# Tuning a minibinder against a bulb-type lectin domain protein

The surface this binder covers is a patch of strands and loops, with aromatic and branched side chains set among polar ones. It belongs to a bulb-type lectin domain-containing protein from a Marinimicrobia bacterium, and the sequence used may be just one domain.

Target: MVRYFTLLLFIGLFNWGCEDTKENESTIIFSIVFGGSDFDYGRSVQQTPDGGYIITGSTQSFGEGNQDIWLIKTDSQGREEWNRTYGGSGWDVGRSVQQATDGGYIIAGQTGSFGNGITDVWLIKTDSEGNTVSYGEE

Starting binder, 69 residues: EDEEELSLEEILELAKKKFKKLFPDEDFDEDPFIKPAKEGYVIFLPVSKKGKTRIRLIVFKYEDLIKEQ

Here is the predicted structure of the unmutated complex.
Amino acid sequence: MVRYFTLLLFIGLFNWGCEDTKENESTIIFSIVFGGSDFDYGRSVQQTPDGGYIITGSTQSFGEGNQDIWLIKTDSQGREEWNRTYGGSGWDVGRSVQQATDGGYIIAGQTGSFGNGITDVWLIKTDSEGNTVSYGEE
Amino acid sequence: EDEEELSLEEILELAKKKFKKLFPDEDFDEDPFIKPAKEGYVIFLPVSKKGKTRIRLIVFKYEDLIKEQ
Repeated sequence: MVRYFTLLLFIGLFNWGCEDTKENESTIIFSIVFGGSDFDYGRSVQQTPDGGYIITGSTQSFGEGNQDIWLIKTDSQGREEWNRTYGGSGWDVGRSVQQATDGGYIIAGQTGSFGNGITDVWLIKTDSEGNTVSYGEE
Repeated sequence: EDEEELSLEEILELAKKKFKKLFPDEDFDEDPFIKPAKEGYVIFLPVSKKGKTRIRLIVFKYEDLIKEQ
């Protein structure tokens, strides 16, 4: 338990500037921001085998309804390759994401748009580009 | 130098402190989290601050988080 390490952070801060990947002395590999004009939340992330990242959570900025599940795929530098939203008119939240062995993605979350009342568990399977075929209900 | 491997909670605290230095005008609305990645990288996903906010994906090198500089 090394509770004391505190100060590495401010070196990177002083070199940040306006651009993402400003000079850093090996402190930050990158920092990238995703989102629109409203609240957008990240809940789970995994590095993909290609060195990129897959992020899920929820977005109020995009999609239909009040809050939809959001899935974002990036390259190894954190630059967005694509994103997708899933959900209906209710509250839909992605809680966890993992890349499946076929290269697609599995998102576990909750839906207030489908299912039985308040909120239900929702599993979404996609292909490697985030496209779904509406599992279970179709 | 340091031969001890920090716990995830300790790494999270270092990442939070680094985040505050890097982005002093942002806050955490919920508990942020980290996740290890390949090549000694650490993924840090700070949760949204209050008001309108966005997802910030940050990747650090673990060794840079634990250095005493």

The binder's third strand pairs with the target backbone between I29 and F34, while its other strands and two helices touch the surroundings. All structures and binding outcomes here are computed, not measured. Each candidate edits the parent, the best design so far, and is compared with it.

## 1. L57V/D64L

L57V/D64L is predicted to weaken binding. In the parent, binder L57 rests against target F30, F34, Y53 and I55, and binder D64 hydrogen-bonds to target S26 and T27. Valine has less reach and leucine cannot form side-chain hydrogen bonds, but the model finds no reliable placement to confirm either explanation.

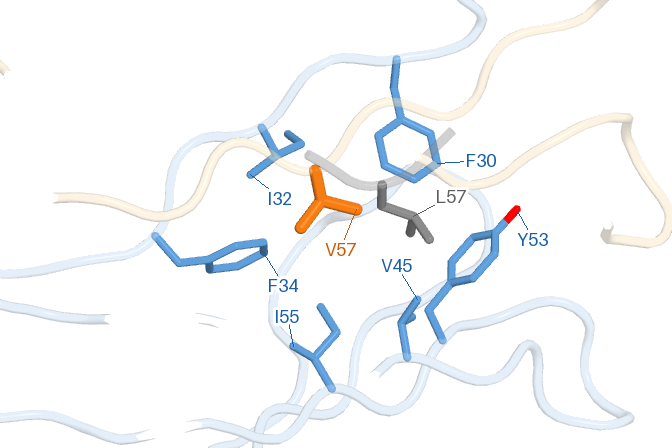
L57V near target F30, F34, Y53 and I55, with the old side chain gray, the new one orange and target residues blue. These views use one predicted model apiece and draw its polar contacts as dashes; the text goes by what most predictions agree on, which may be fewer bonds.

## 2. D2P/F23M/I58K

D2P/F23M/I58K scores far below the parent. Binder D2 has no stable contact, F23 touches target W16, and I58 lies on target I28 and S31. A charge beside the hydrophobic I28 may be costly, though this candidate's position on the target is too uncertain to tell.

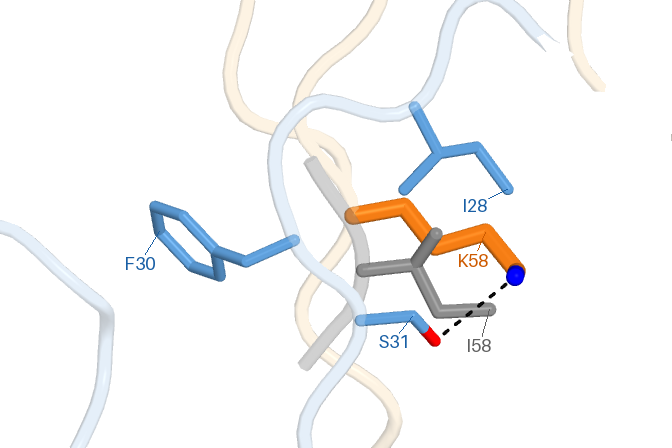
I58K beside target I28, F30 and S31.

## 3. K17V/V59W

With K17V/V59W, predicted binding is sharply reduced. Binder K17 makes no lasting contact, whereas V59 pairs with the target backbone and nestles against target I29, F30 and Y53. Tryptophan may be too bulky there, and no dependable complex emerges.

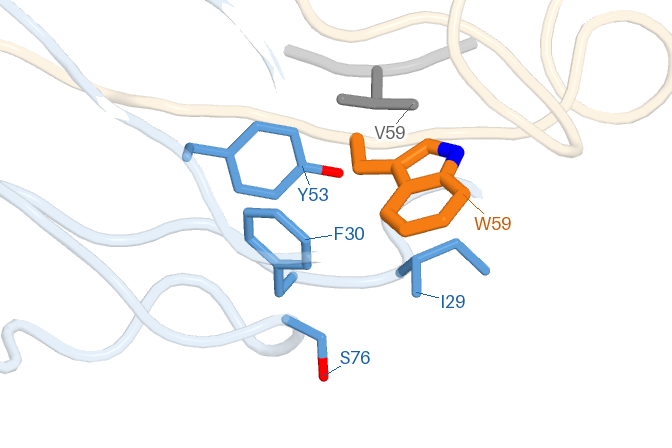
V59W among target I29, F30 and Y53.

## 4. F33V/K35E/F60Y

F33V/K35E/F60Y is expected to help, and it becomes the parent. On the binder's first strand, F33 spans target R43, S44 and V45, while its replacement touches only R43. Binder E35 leans on target V45, giving up lysine's hydrogen bond to that backbone, and Y60 keeps phenylalanine's contact with target I28.

Nearby, binder I43 gains target Q47 and binder L45 gains target I55, while binder I55 loses target F34. The smaller valine may let the strands settle differently, but no edit can be credited alone.

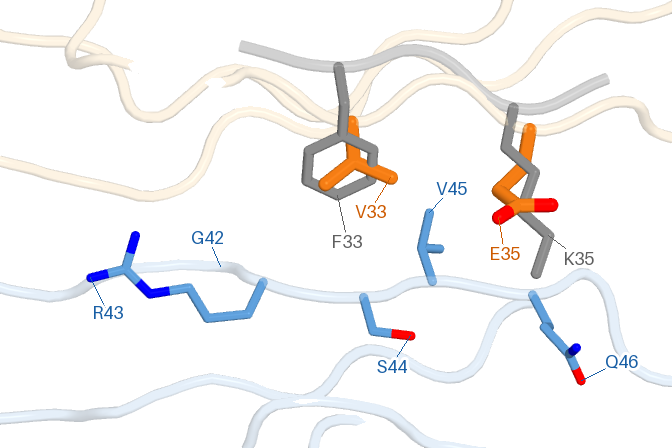
F33V and K35E beside target R43, S44 and V45.

## 5. I58V/Y60F

I58V/Y60F scores below the new parent. Binder V58 keeps target I28 but no longer reaches S31, and F60 touches I28 just as tyrosine does. The edits remove only a methyl and a hydroxyl group, and either loss could matter.

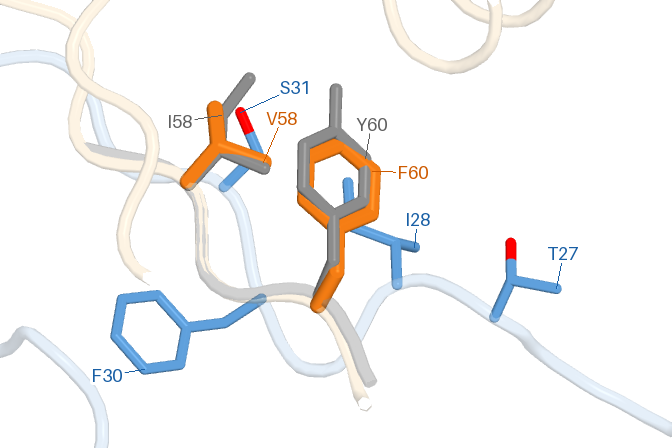
I58V and Y60F near target I28 and S31.

## 6. D29E/F44L/I58V

D29E/F44L/I58V is expected to hurt. Binder position 29 loses a faint contact with target Y41, and V58 keeps both target I28 and S31 this time. Binder F44 has no regular partner, but L44 meets target G42, S44, V45 and I55.

Meanwhile, binder Y41 leaves target I29, and binder I43 leaves target V45 and Q47. The second strand seems to rearrange, trading away established packing for the new contacts.

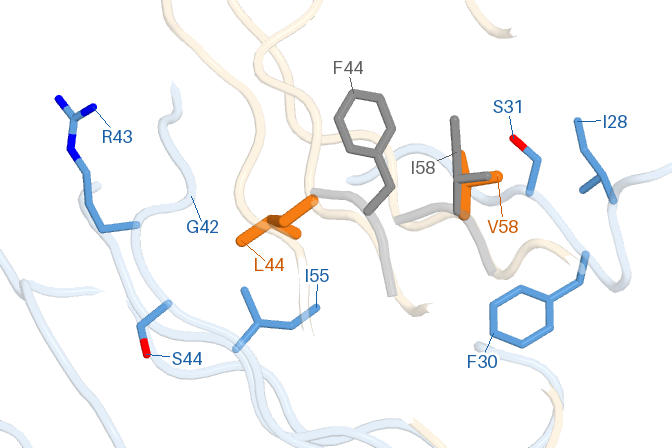
I58V and F44L with target I28, S31, G42, S44 and I55.

## 7. K52H/Y60R

Predicted binding drops steeply with K52H/Y60R. Binder K52 lies along the target's S37–F39 loop and hydrogen-bonds to its backbone, while Y60 covers target I28. Histidine is shorter than lysine, and arginine swaps an aromatic ring for a charge. With no trustworthy pose, both remain suspects.

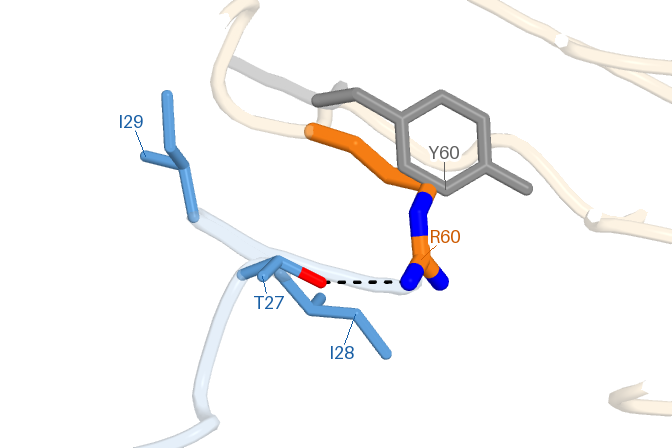
Y60R next to target T27, I28 and I29.

## 8. L45W/K52V

L45W/K52V is predicted to weaken binding greatly. Binder L45 fits against target G42, V45 and I55, but tryptophan finds no consistent contact, perhaps because it is too large. Binder V52 still touches target S37 and D38, yet loses F39 and the hydrogen bond to S37.

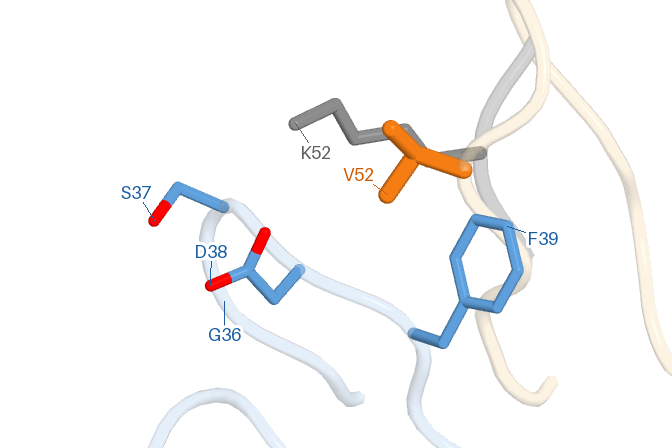
K52V along target S37, D38 and F39.

## 9. A37F/I43L/I55M

A37F/I43L/I55M scores well below the parent. Binder F37 touches target Q47 as alanine does, but L43 loses that residue and binder K38 loses its hydrogen bond to it. Binder M55 keeps isoleucine's packing on target Y41, G42 and W70 and adds F34. The disruption around Q47 may outweigh that addition.

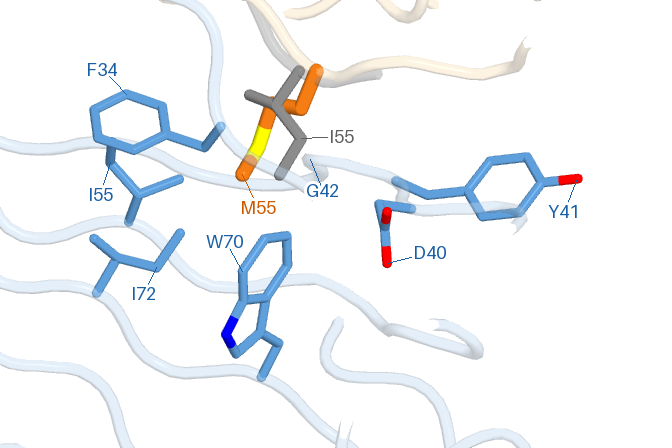
I55M among target F34, Y41, G42 and W70.

## 10. I43V/I58M

For I43V/I58M, predicted binding is reduced. Binder V43 holds target V45 and Y53 but, like leucine before it, misses Q47, which suggests that isoleucine's shape suits this spot. Binder M58 retains target I28 and S31, so the contacts say little about its role.

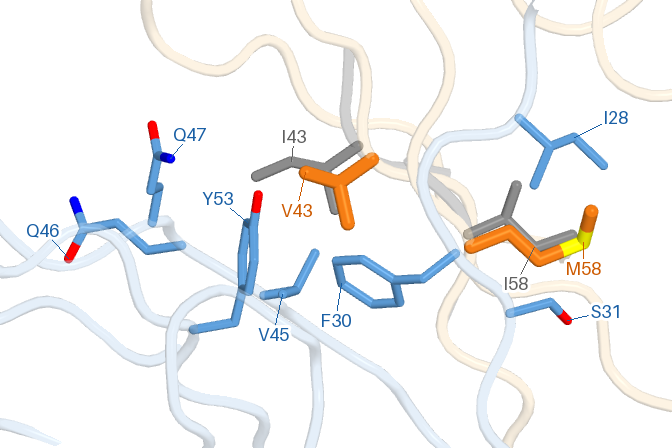
I43V and I58M with target V45, Q47, Y53, I28 and S31.

## 11. K18V/R54K

K18V/R54K is predicted to strengthen binding, and both edits carry forward. Binder V18 touches target T27, as lysine does. Where the parent's R54 rests on target V33, K54 also contacts G35 and hydrogen-bonds to the G36 backbone. Its slimmer tip may suit this glycine-rich turn, although the starting design's arginine makes that bond too.

Binder Y60 and K61 also gain contacts with target T27, the latter through the backbone. This apparent extension of the strand pairing could contribute as well.

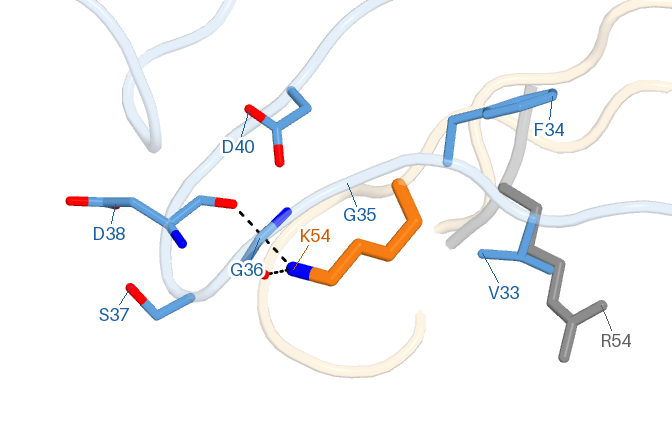
R54K near target V33, G35 and G36.

## 12. V18I/L22V/E35F

V18I/L22V/E35F scores below the updated parent. Binder I18 adds target N24, V22 adds N24 and E25, and F35 covers target S44 and V45, where glutamate only grazes V45. However, binder A37 and I43 both lose target Q47, possibly a greater cost than those gains repay.

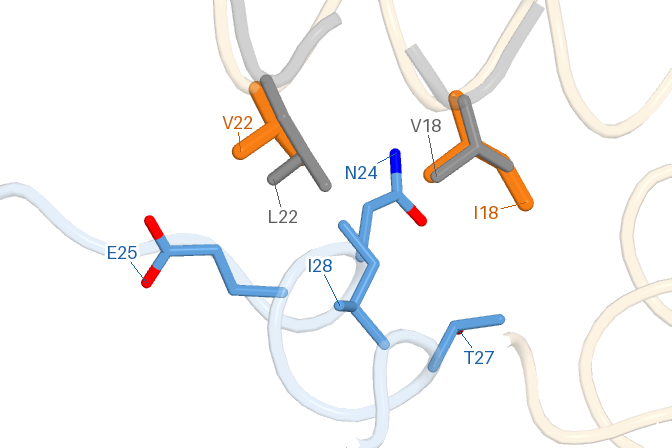
L22V and V18I beside target N24, E25, T27 and I28.

## 13. T53W/R56Y/D64H

T53W/R56Y/D64H is expected to hurt badly. Binder T53 sits against target F39 and Y41 and hydrogen-bonds to the D40 backbone. Binder R56 hydrogen-bonds to target S31, and D64 touches target S26 and T27. Rings may fit these sites poorly, but the model cannot place this candidate with confidence.

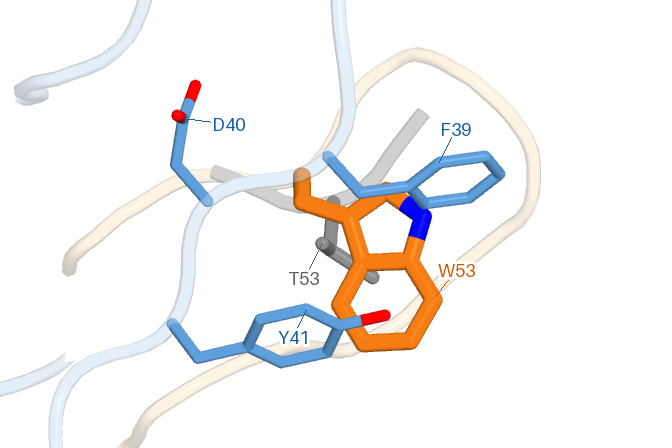
T53W laid onto the earlier design's pose, with target F39, D40 and Y41.

## 14. F44L/Y60F

F44L/Y60F greatly reduces predicted binding. Binder F60 keeps target T27 and I28, but the pose moves. As in candidate 6, binder L44 meets the target around G42 and V45, while binder Y41 and I43 lose packing on target I29, V45 and Q47.

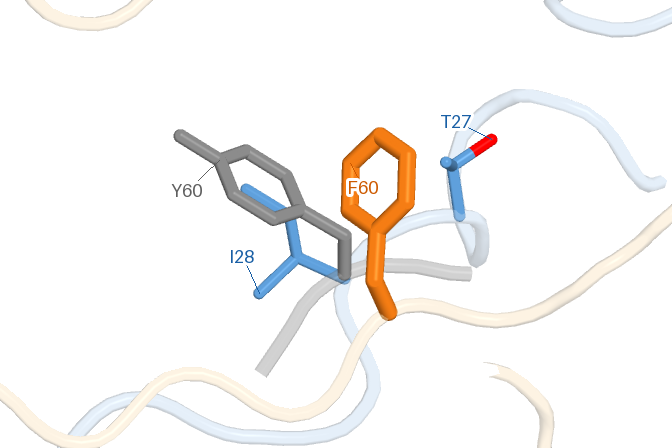
Y60F beside target T27 and I28, with the old binder laid onto the new pose.

## 15. F44L/I58V

F44L/I58V also scores far below the parent. Binder V58 keeps target I28 and S31, yet the binder shifts, with the same gains at L44 and losses at binder Y41 and I43. F44L is the common thread whenever this pattern appears, suggesting that phenylalanine holds the second strand in place without binding the target itself.

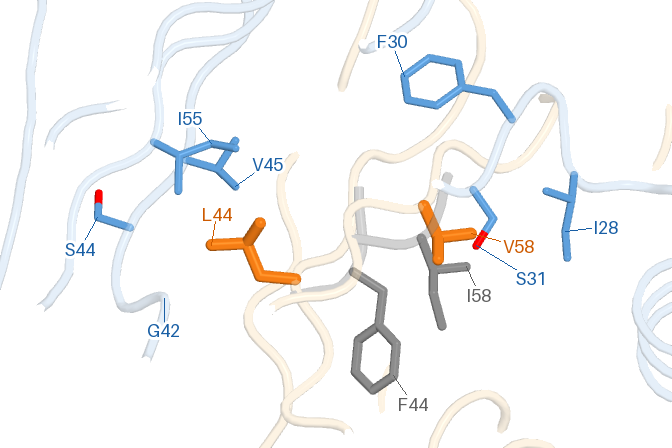
I58V and F44L near target I28, S31, G42 and V45, with the old binder laid onto the new pose.

## 16. K38P/Y41L

K38P/Y41L is predicted to weaken binding. Binder K38 hydrogen-bonds through its backbone to target Q47, whereas proline, which has no amide hydrogen to donate, only brushes it. Binder L41 just skims target I29, where tyrosine makes firm contact. Both changes plausibly loosen this edge.

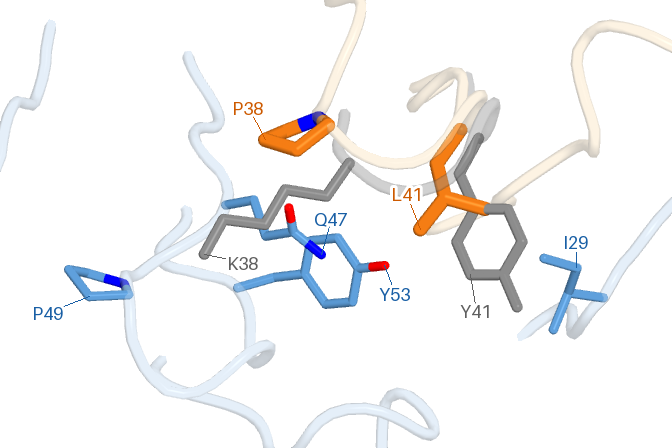
Y41L and K38P near target I29, Q47 and Y53.

## 17. F23Q/R56H/K61E

With F23Q/R56H/K61E, predicted binding falls a long way. In the parent, binder F23 grazes target S31, R56 hydrogen-bonds to it, and K61 lies across target I29. As in candidate 13, replacing R56 coincides with an unreliable pose. Arginine's reach may matter, though other edits accompany it both times.

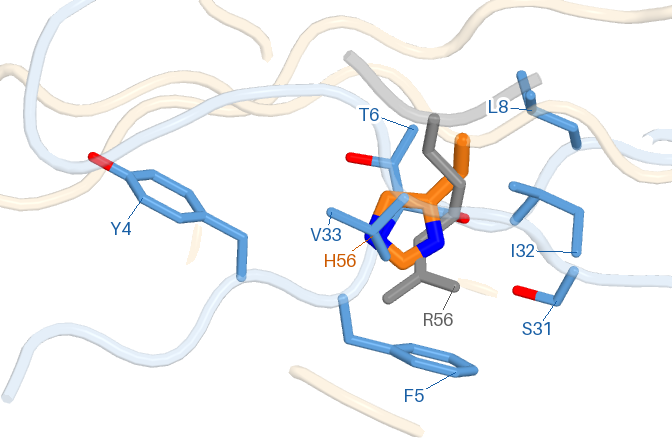
R56H near target S31, I32 and V33.

## The final design

Candidate 11 is the best overall, carrying K18V/F33V/K35E/R54K/F60Y. It scores far above the starting design, and its interface is predicted with confidence.

Final binder: EDEEELSLEEILELAKKVFKKLFPDEDFDEDPVIEPAKEGYVIFLPVSKKGKTKIRLIVYKYEDLIKEQ

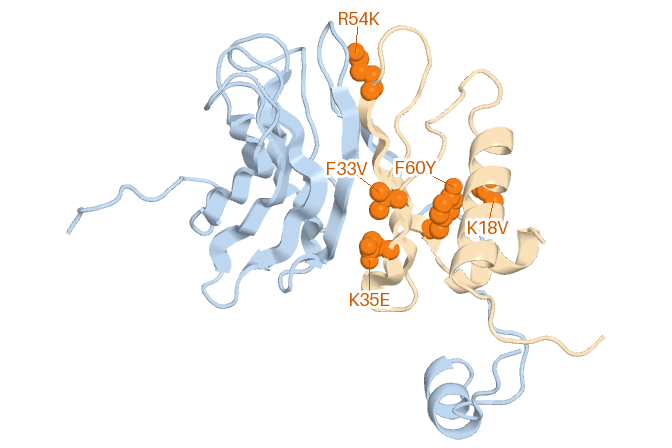
The final complex, with the target pale blue, the binder pale orange and side chains that differ from the start as orange spheres.

## What this target wants

Every candidate combines edits, so preferences at single positions are inferences. The predictions favor a binder strand paired with the target from T27 to F34, carrying medium-sized hydrophobic side chains. Binder I55 meets target Y41, G42 and W70, while binder L57 and V59 cover target F30 and Y53. Binder I58 and an aromatic Y60 sit over target I28.

On the second strand, the predictions favor binder Y41 against target I29, I43 reaching target Q47, and L45 against target G42 and V45, with F44 retained as likely support. Around the edges, they favor long, basic side chains at binder 52, 54 and 56, a compact threonine at 53, and valine at 18 and 33.

The modelled results argue against tryptophan at binder 45, 53 or 59, positive charge at 58 or 60, leucine at 44 and proline at 38. They also caution against adding contacts at the expense of those around target I29 and Q47.